The target was a MoaD/ThiS family protein from a Gammaproteobacteria bacterium.

Target sequence: MPRVEVPPRYRVPTGGEASIEVSAKTVRGCIEAVEDKYPGFQKLVFDSKGVQKLFVSFFINGEALARDEIETPLKQDDSLEIVAAIAGG

Starting nanobody, numbered sequentially along the chain: QVQLQESGGGLVQPGGSLRLSCAASGSTSDIFLMGWYRQAPGKQREQVATISEDGNTRYADSVKGRFTISRDNAKNTVYLQMNSLKPEDTAVYYCNALSFEDDDDFSESWGQGTQVTVSS

Backbone model:
């Protein structure tokens, strides 16, 4: 099962859990699986139109995913890291 | 800015009940998640229950079947009904809200906390 690595700022909905195993086949599917477990989570990642938020990046096994490639397939044991940049001035 | 005010804490005997309230004020239209958290002495703060803007709820395993979170949207108020209270439920209970800042960011707000003590 892929693992979703949650940045510290996004851990309020996950009750402090940093790493969540999910049954999903794509990046989008992983986020939806976390949402099913922790309501409110996907609104940190996607905007109201379902588009990846500007400050959100995905890494698969340490490699950056290009923006809006959320249908990218994941293998068993892949690590999906969510990185949330802090908005600056 | 969202301001949160908890109320309803107190001293109660084991097996008793309490109802906590969390009233939200300020810029409340963009709140997408509210919840209750608690912190006992010497322990880390833990999530107790959450409720999303869509009405979906989640509970910690330790409180399932005993606690119920609910929301009155007209009053921007979230409630925690706590039944069958146990000494291990003794903690300061905090209300939390997550609200959108814009399309890309969010803010979190915390109340000051209300003490719940379950003791004979």
């Amino acid at each position: 099962m892929p693992r979703v690595e949650v940045p510290p700022r996004y851990r309020v909905p996950t009750g402090g859990e940093a790493s969540i195993e999910v049954s999903a086949k794509t990046v989008r599917g992983c986020i939806e699986a976390v949402e099913d477990k922790y309501p409110g989570f996907q609104k940190l990642v996607f905007d109201s139109k379902g588009v990846q938020k500007l400050f959100v990046s995905f890494f698969i096994n340490g490699e950056a995913l290009a923006r809006d490639e959320i249908e990218t397939p994941l293998k068993q044991d892949d690590s999906l890291e969510i990185v949330a940049a802090i908005a600056g001035g | 800015q969202v301001q949160l005010q908890e109320s309803g804490g107190g001293l109660v005997q084991p097996g008793g009940s309490l109802r906590l309230s969390c009233a939200a004020s300020g810029s409340t239209s963009d709140i997408f998640l509210m919840g209750w958290y608690r912190q006992a002495p010497g322990k880390q703060r833990e999530q107790v229950a959450t409720i999303s803007e869509d009405g979906n709820t989640r509970y910690a395993d330790s409180v399932k079947g005993r606690f119920t979170i609910s929301r009155d949207n007209a009053k921007n108020t979230v409630y925690l009904q706590m039944n069958s209270l146990k000494p291990e439920d003794t903690a300061v209970y905090y209300c939390n809200a997550l609200s959108f800042e814009d399309d890309d960011d969010f803010s979190e707000s915390w109340g000051q906390g209300t003490q719940v003590t379950v003791s004979s």

All structures and outcomes here were predicted by computer, and none was checked by experiment.

The first candidate made the change F100R in CDR3 of the starting nanobody, our initial template, where F100 lay against target K43. With F100R, the binder was predicted to hold the target less avidly. No reliable pose emerged, but an arginine there would put positive charge beside a lysine, probably a poor exchange for ring packing.

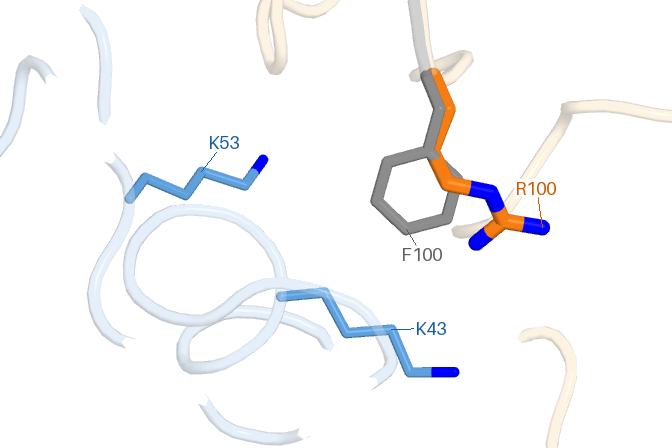
F100R near target K43 and K53, with the old side chain gray, the new one orange and target residues blue. Each close-up shows one of several predicted models, with close polar atoms joined by dashes; the description keeps to bonds found in a majority of the models.

F106Y added a hydroxyl to a CDR3 ring that nestled against target R9, Y10 and L44, while its backbone hydrogen-bonded to R9. This was likely a poorer binder than the template. The tyrosine could not be placed with confidence; perhaps this partly greasy site offered its hydroxyl no partner.

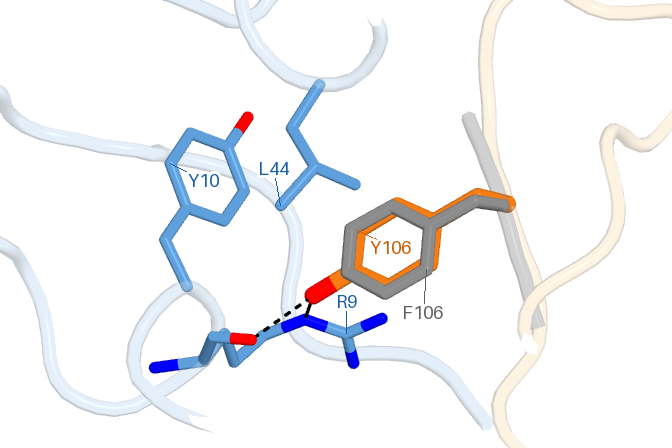
F106Y among target R9, Y10 and L44.

Next came R58G/F100Y/D103S. In CDR2, R58 hydrogen-bonded to the backbone of target K37 and leaned on Y38 and P39; in CDR3, F100 met target K43 and D103 grazed target D47 and K53. The model said the changes greatly weakened the interface. It gave no trustworthy pose, and the loss of the arginine side chain could not be separated from the other changes.

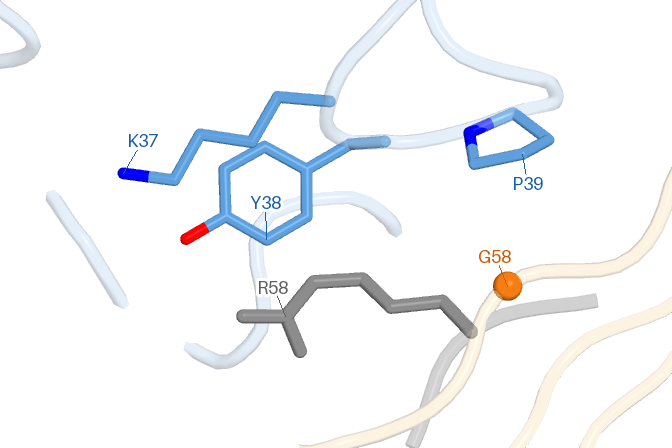
R58G beside target K37, Y38 and P39.

L98F enlarged a CDR3 leucine that rested on target loop residues V12 and P13. When it came to this change, predicted binding got much worse. The new contacts were uncertain, but since both side chains are hydrophobic, I suspected the rigid ring was too bulky.

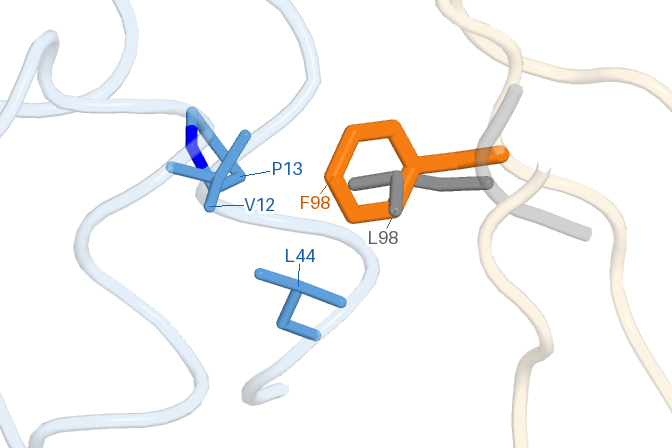
L98F with target V12, P13 and L44.

F32Y/L98Y/D105Q altered the CDR1 ring lying on target K43 and L44, the leucine on target V12 and P13, and the CDR3 aspartate salt-bridged to target R9. The variant's computed affinity sank far below the template's. No convincing complex formed. Crowding at binder position 98 and loss of the charge pair were both plausible causes.

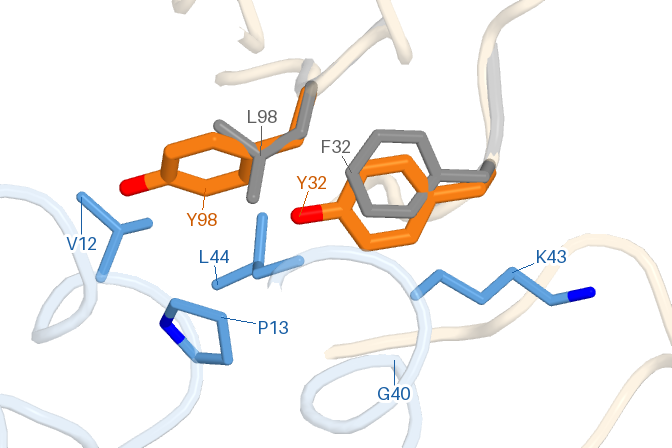
F32Y and L98Y laid onto the template's pose, with target V12, P13, G40, K43 and L44.

R58F put a ring in place of the arginine that reached the backbone of target K37 and lay along Y38 and P39. In this variant, the modelled interaction was preserved, and the starting design remained the template. F58 still met target Y38 and P39, without the hydrogen bond. Binder F32 picked up target G40 and binder L33 picked up P39, while framework Y37 lost its packing on target V12 and framework Q47 its bond to that residue's backbone. Gains and losses apparently cancelled, so the arginine's charge seemed dispensable.

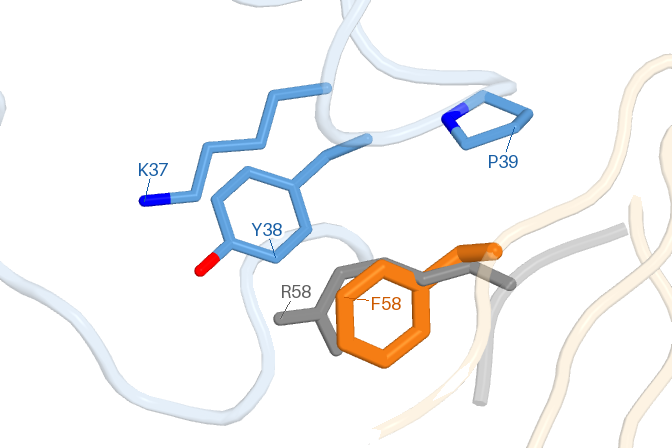
R58F alongside target K37, Y38 and P39.

D104F replaced a CDR3 aspartate that hydrogen-bonded to the backbone of target L54 and touched L54 and F55. With D104F, the binder was expected to bind less avidly. Its pose was unresolved. Despite the hydrophobic neighbours, the exposed target backbone may have called for a polar partner.

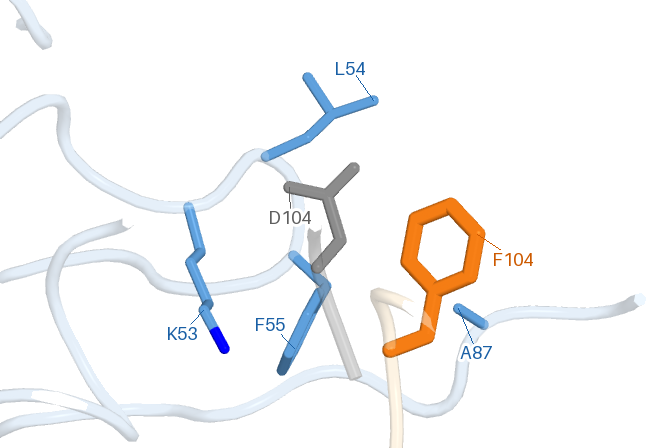
D104F near target K53, L54, F55 and A87.

L33H/L98Y/D104Y put rings in place of the CDR1 leucine on target P13, the CDR3 leucine on V12 and P13, and the aspartate bonded to target L54. The prediction was a far poorer binder than the template, with no dependable pose. Disturbing both leucines around the target proline could have been costly, though no single change could be blamed.

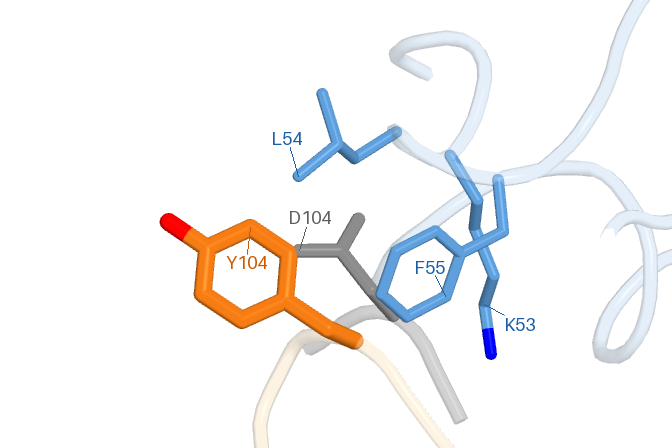
D104Y superimposed on the template's pose, with target K53, L54 and F55.

L33I/S52D/R58Q changed the leucine against target P13, a CDR2 serine that only brushed target P39, and the arginine spanning target K37 to P39. According to the model, the interface was severely weakened. The binder found no settled position, so the contacts did not explain the loss.

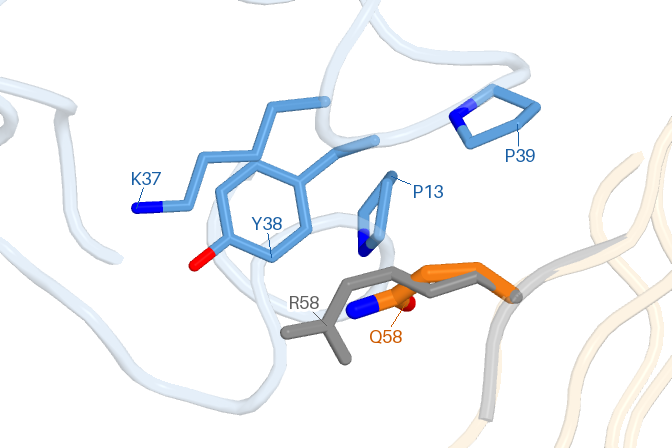
R58Q overlaid on the template's pose, with target P13, K37, Y38 and P39.

F32I/D104N/D105R replaced the ring on target K43 and L44 and the aspartates that engaged target L54 and R9. Here, computed binding got much worse. No contacts could be assigned with confidence. An arginine facing target R9 would turn attraction into repulsion, although the other changes may also have contributed.

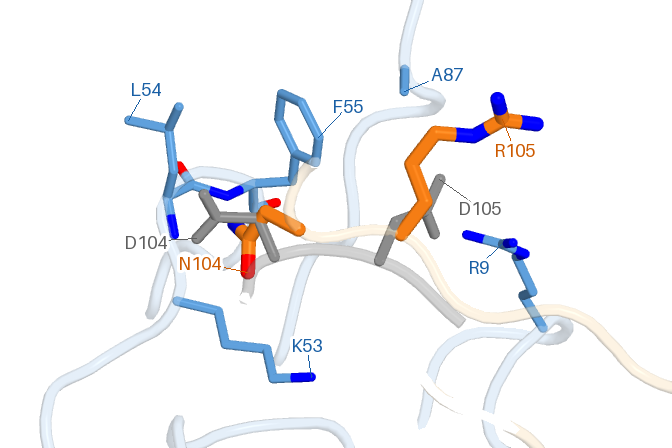
D104N and D105R laid onto the template's pose, with target R9, K53, L54, F55 and A87.

E53P exchanged the CDR2 glutamate that formed a salt bridge with target K43. Predicted affinity fell well below the template's, and no clear pose remained. Proline cannot pair with a lysine, and it may also have distorted the loop.

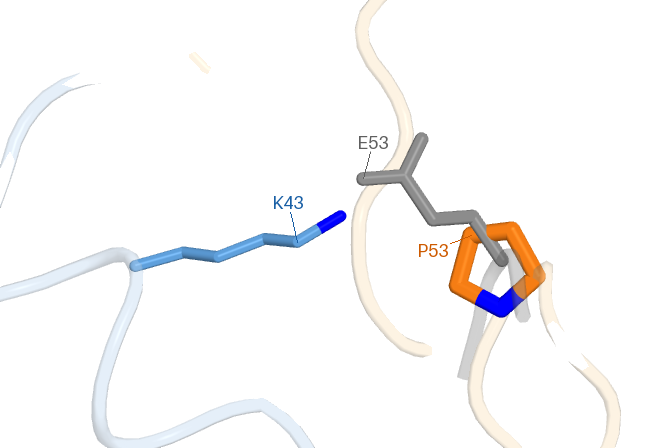
E53P opposite target K43.

R58W/D103R/F106W involved the arginine along target K37 to P39, the aspartate skimming target D47 and K53, and the phenylalanine against target R9, Y10 and L44. In this variant, the predicted interaction was weakened. The geometry was unreliable; a tryptophan might have overfilled the site around binder position 106, but that change was not tested alone.

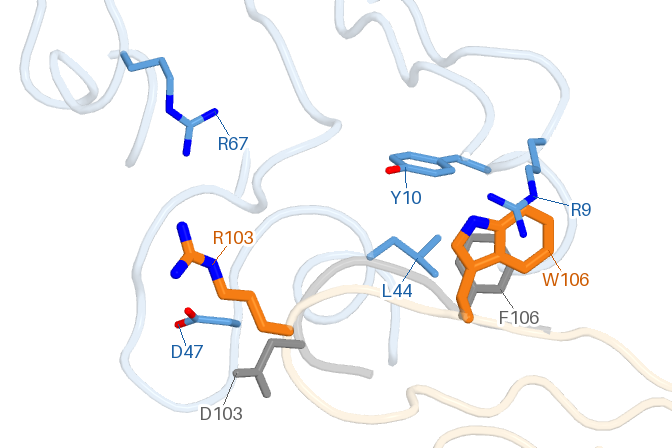
F106W and D103R placed on the template's pose, with target R9, Y10, L44, D47 and R67.

F32A cut the ring that covered target K43 and L44 back to a methyl group. With F32A, the binder was predicted to bind far less avidly. It could not be positioned reliably, presumably because this helical patch needed a large side chain to cover it.

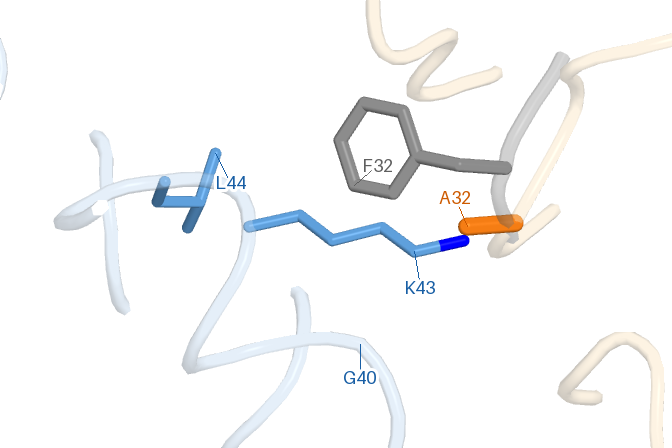
F32A facing target G40, K43 and L44.

E53I put a branched hydrocarbon where the glutamate had paired with target K43. This was likely a much poorer binder than the template, and its modelled pose was doubtful. Since isoleucine and proline fared alike, the missing salt bridge was the simplest shared explanation.

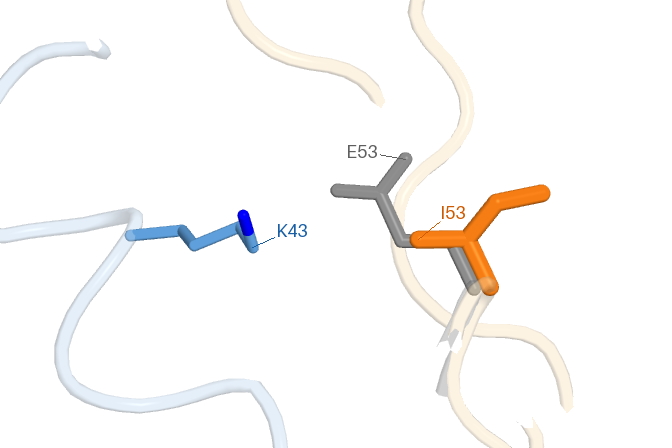
E53I overlaid on the template's pose, beside target K43.

D104Q lengthened and neutralized the aspartate that bonded to the backbone of target L54 and lay against L54 and F55. The model said this greatly strengthened the interface, and the candidate became the template. Q104 kept those contacts and added packing against target K53. Next door, binder D103 gained a hydrogen bond to the backbone of target S48 and settled against target D47, despite their like charges. Glutamine probably offered extra reach while keeping the polar character that phenylalanine lacked.

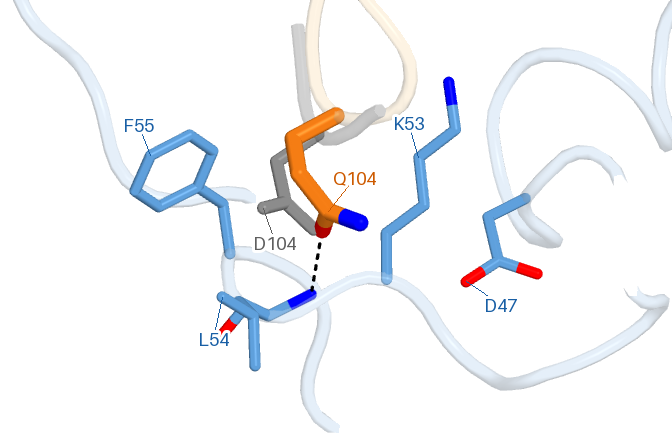
D104Q with target D47, K53, L54 and F55.

On the template now carrying Q104, D105W replaced the aspartate paired with target R9. With this change, predicted binding got far worse. There was no credible pose to inspect. Tryptophan can stack on arginine, but here that apparently could not substitute for a salt bridge.

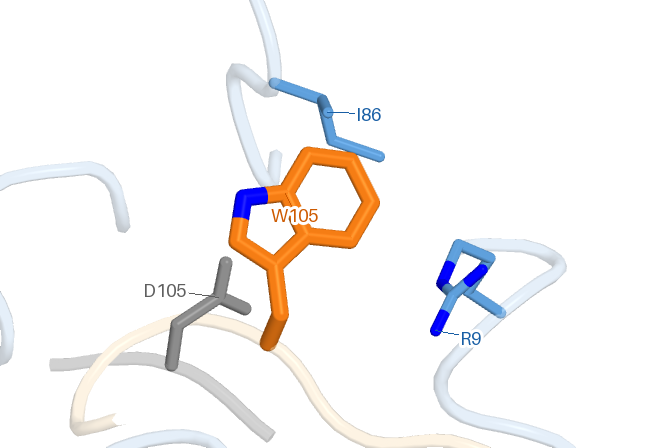
D105W near target R9 and I86.

F32W/S52D/R58H, also made with Q104 in place, changed the ring on target K43 and L44, the serine just reaching target P39, and the arginine along target K37 to P39. The variant's predicted affinity rose above the template's, and all three changes were carried forward. W32 retained the old packing and both touched target G40 and hydrogen-bonded to its backbone; binder L33 also reached G40. D52 packed against target P39, though close to the like charge of target E35. H58 kept the bond to target K37 and the contact with Y38 but let go of P39. The larger ring at position 32 was an appealing explanation, yet none of these changes was isolated. S52D had also appeared in a much poorer candidate, so its own effect remained unclear.

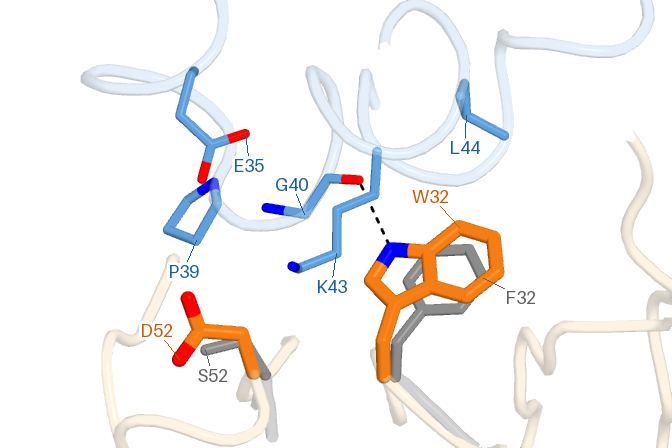
F32W and S52D with target E35, P39, G40, K43 and L44.

E108N shortened and neutralized a CDR3 glutamate that rested on target V12 in the new template. The computed interaction was preserved, and the change was not adopted. N108 only grazed V12, and binder L98 lost its contact with that valine, suggesting that some packing there could be spared.

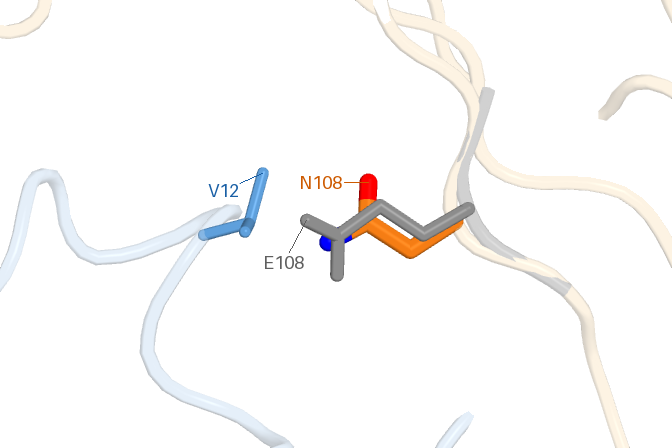
E108N beside target V12.

The best design overall was F32W/S52D/R58H/D104Q, which had a confidently modelled interface and was predicted to bind far better than the starting nanobody.

Its sequence: QVQLQESGGGLVQPGGSLRLSCAASGSTSDIWLMGWYRQAPGKQREQVATIDEDGNTHYADSVKGRFTISRDNAKNTVYLQMNSLKPEDTAVYYCNALSFEDDQDFSESWGQGTQVTVSS

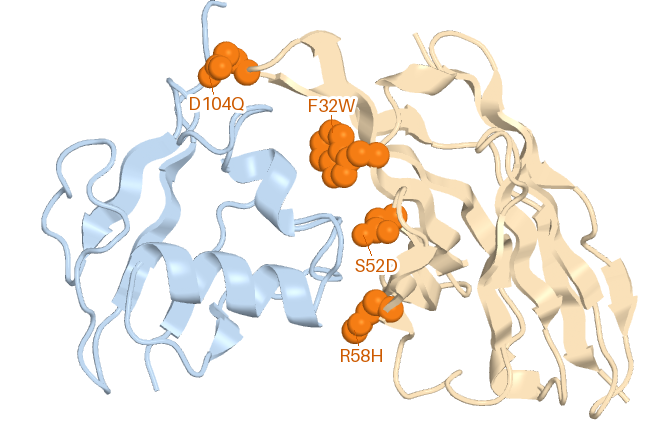
The whole final complex, with the target pale blue, the binder pale orange and side chains that differ from the start as orange spheres.

Taken together, the predictions favored a binder that combined fitted hydrophobic packing, acidic partners for the target's basic residues and hydrogen bonds to its backbone. The clearest gain came from glutamine at binder position 104, against target K53 and L54, where phenylalanine did worse than aspartate. Position 32 suited a large aromatic over target G40, K43 and L44, while binder E53 and D105 were best left acidic, facing target K43 and R9 respectively. The best design also kept leucines at 33 and 98 around target P13, phenylalanines at 100 and 106, and framework Y37 and Q47 bonded to the target backbone around V12. Positions 58 and 108 were more forgiving: the former accepted phenylalanine or, alongside other changes, histidine, and the latter asparagine. The predictions argued against removing either salt bridge, shrinking position 32, putting a ring at 98 or a positive charge at 100, and adding a hydroxyl at 106.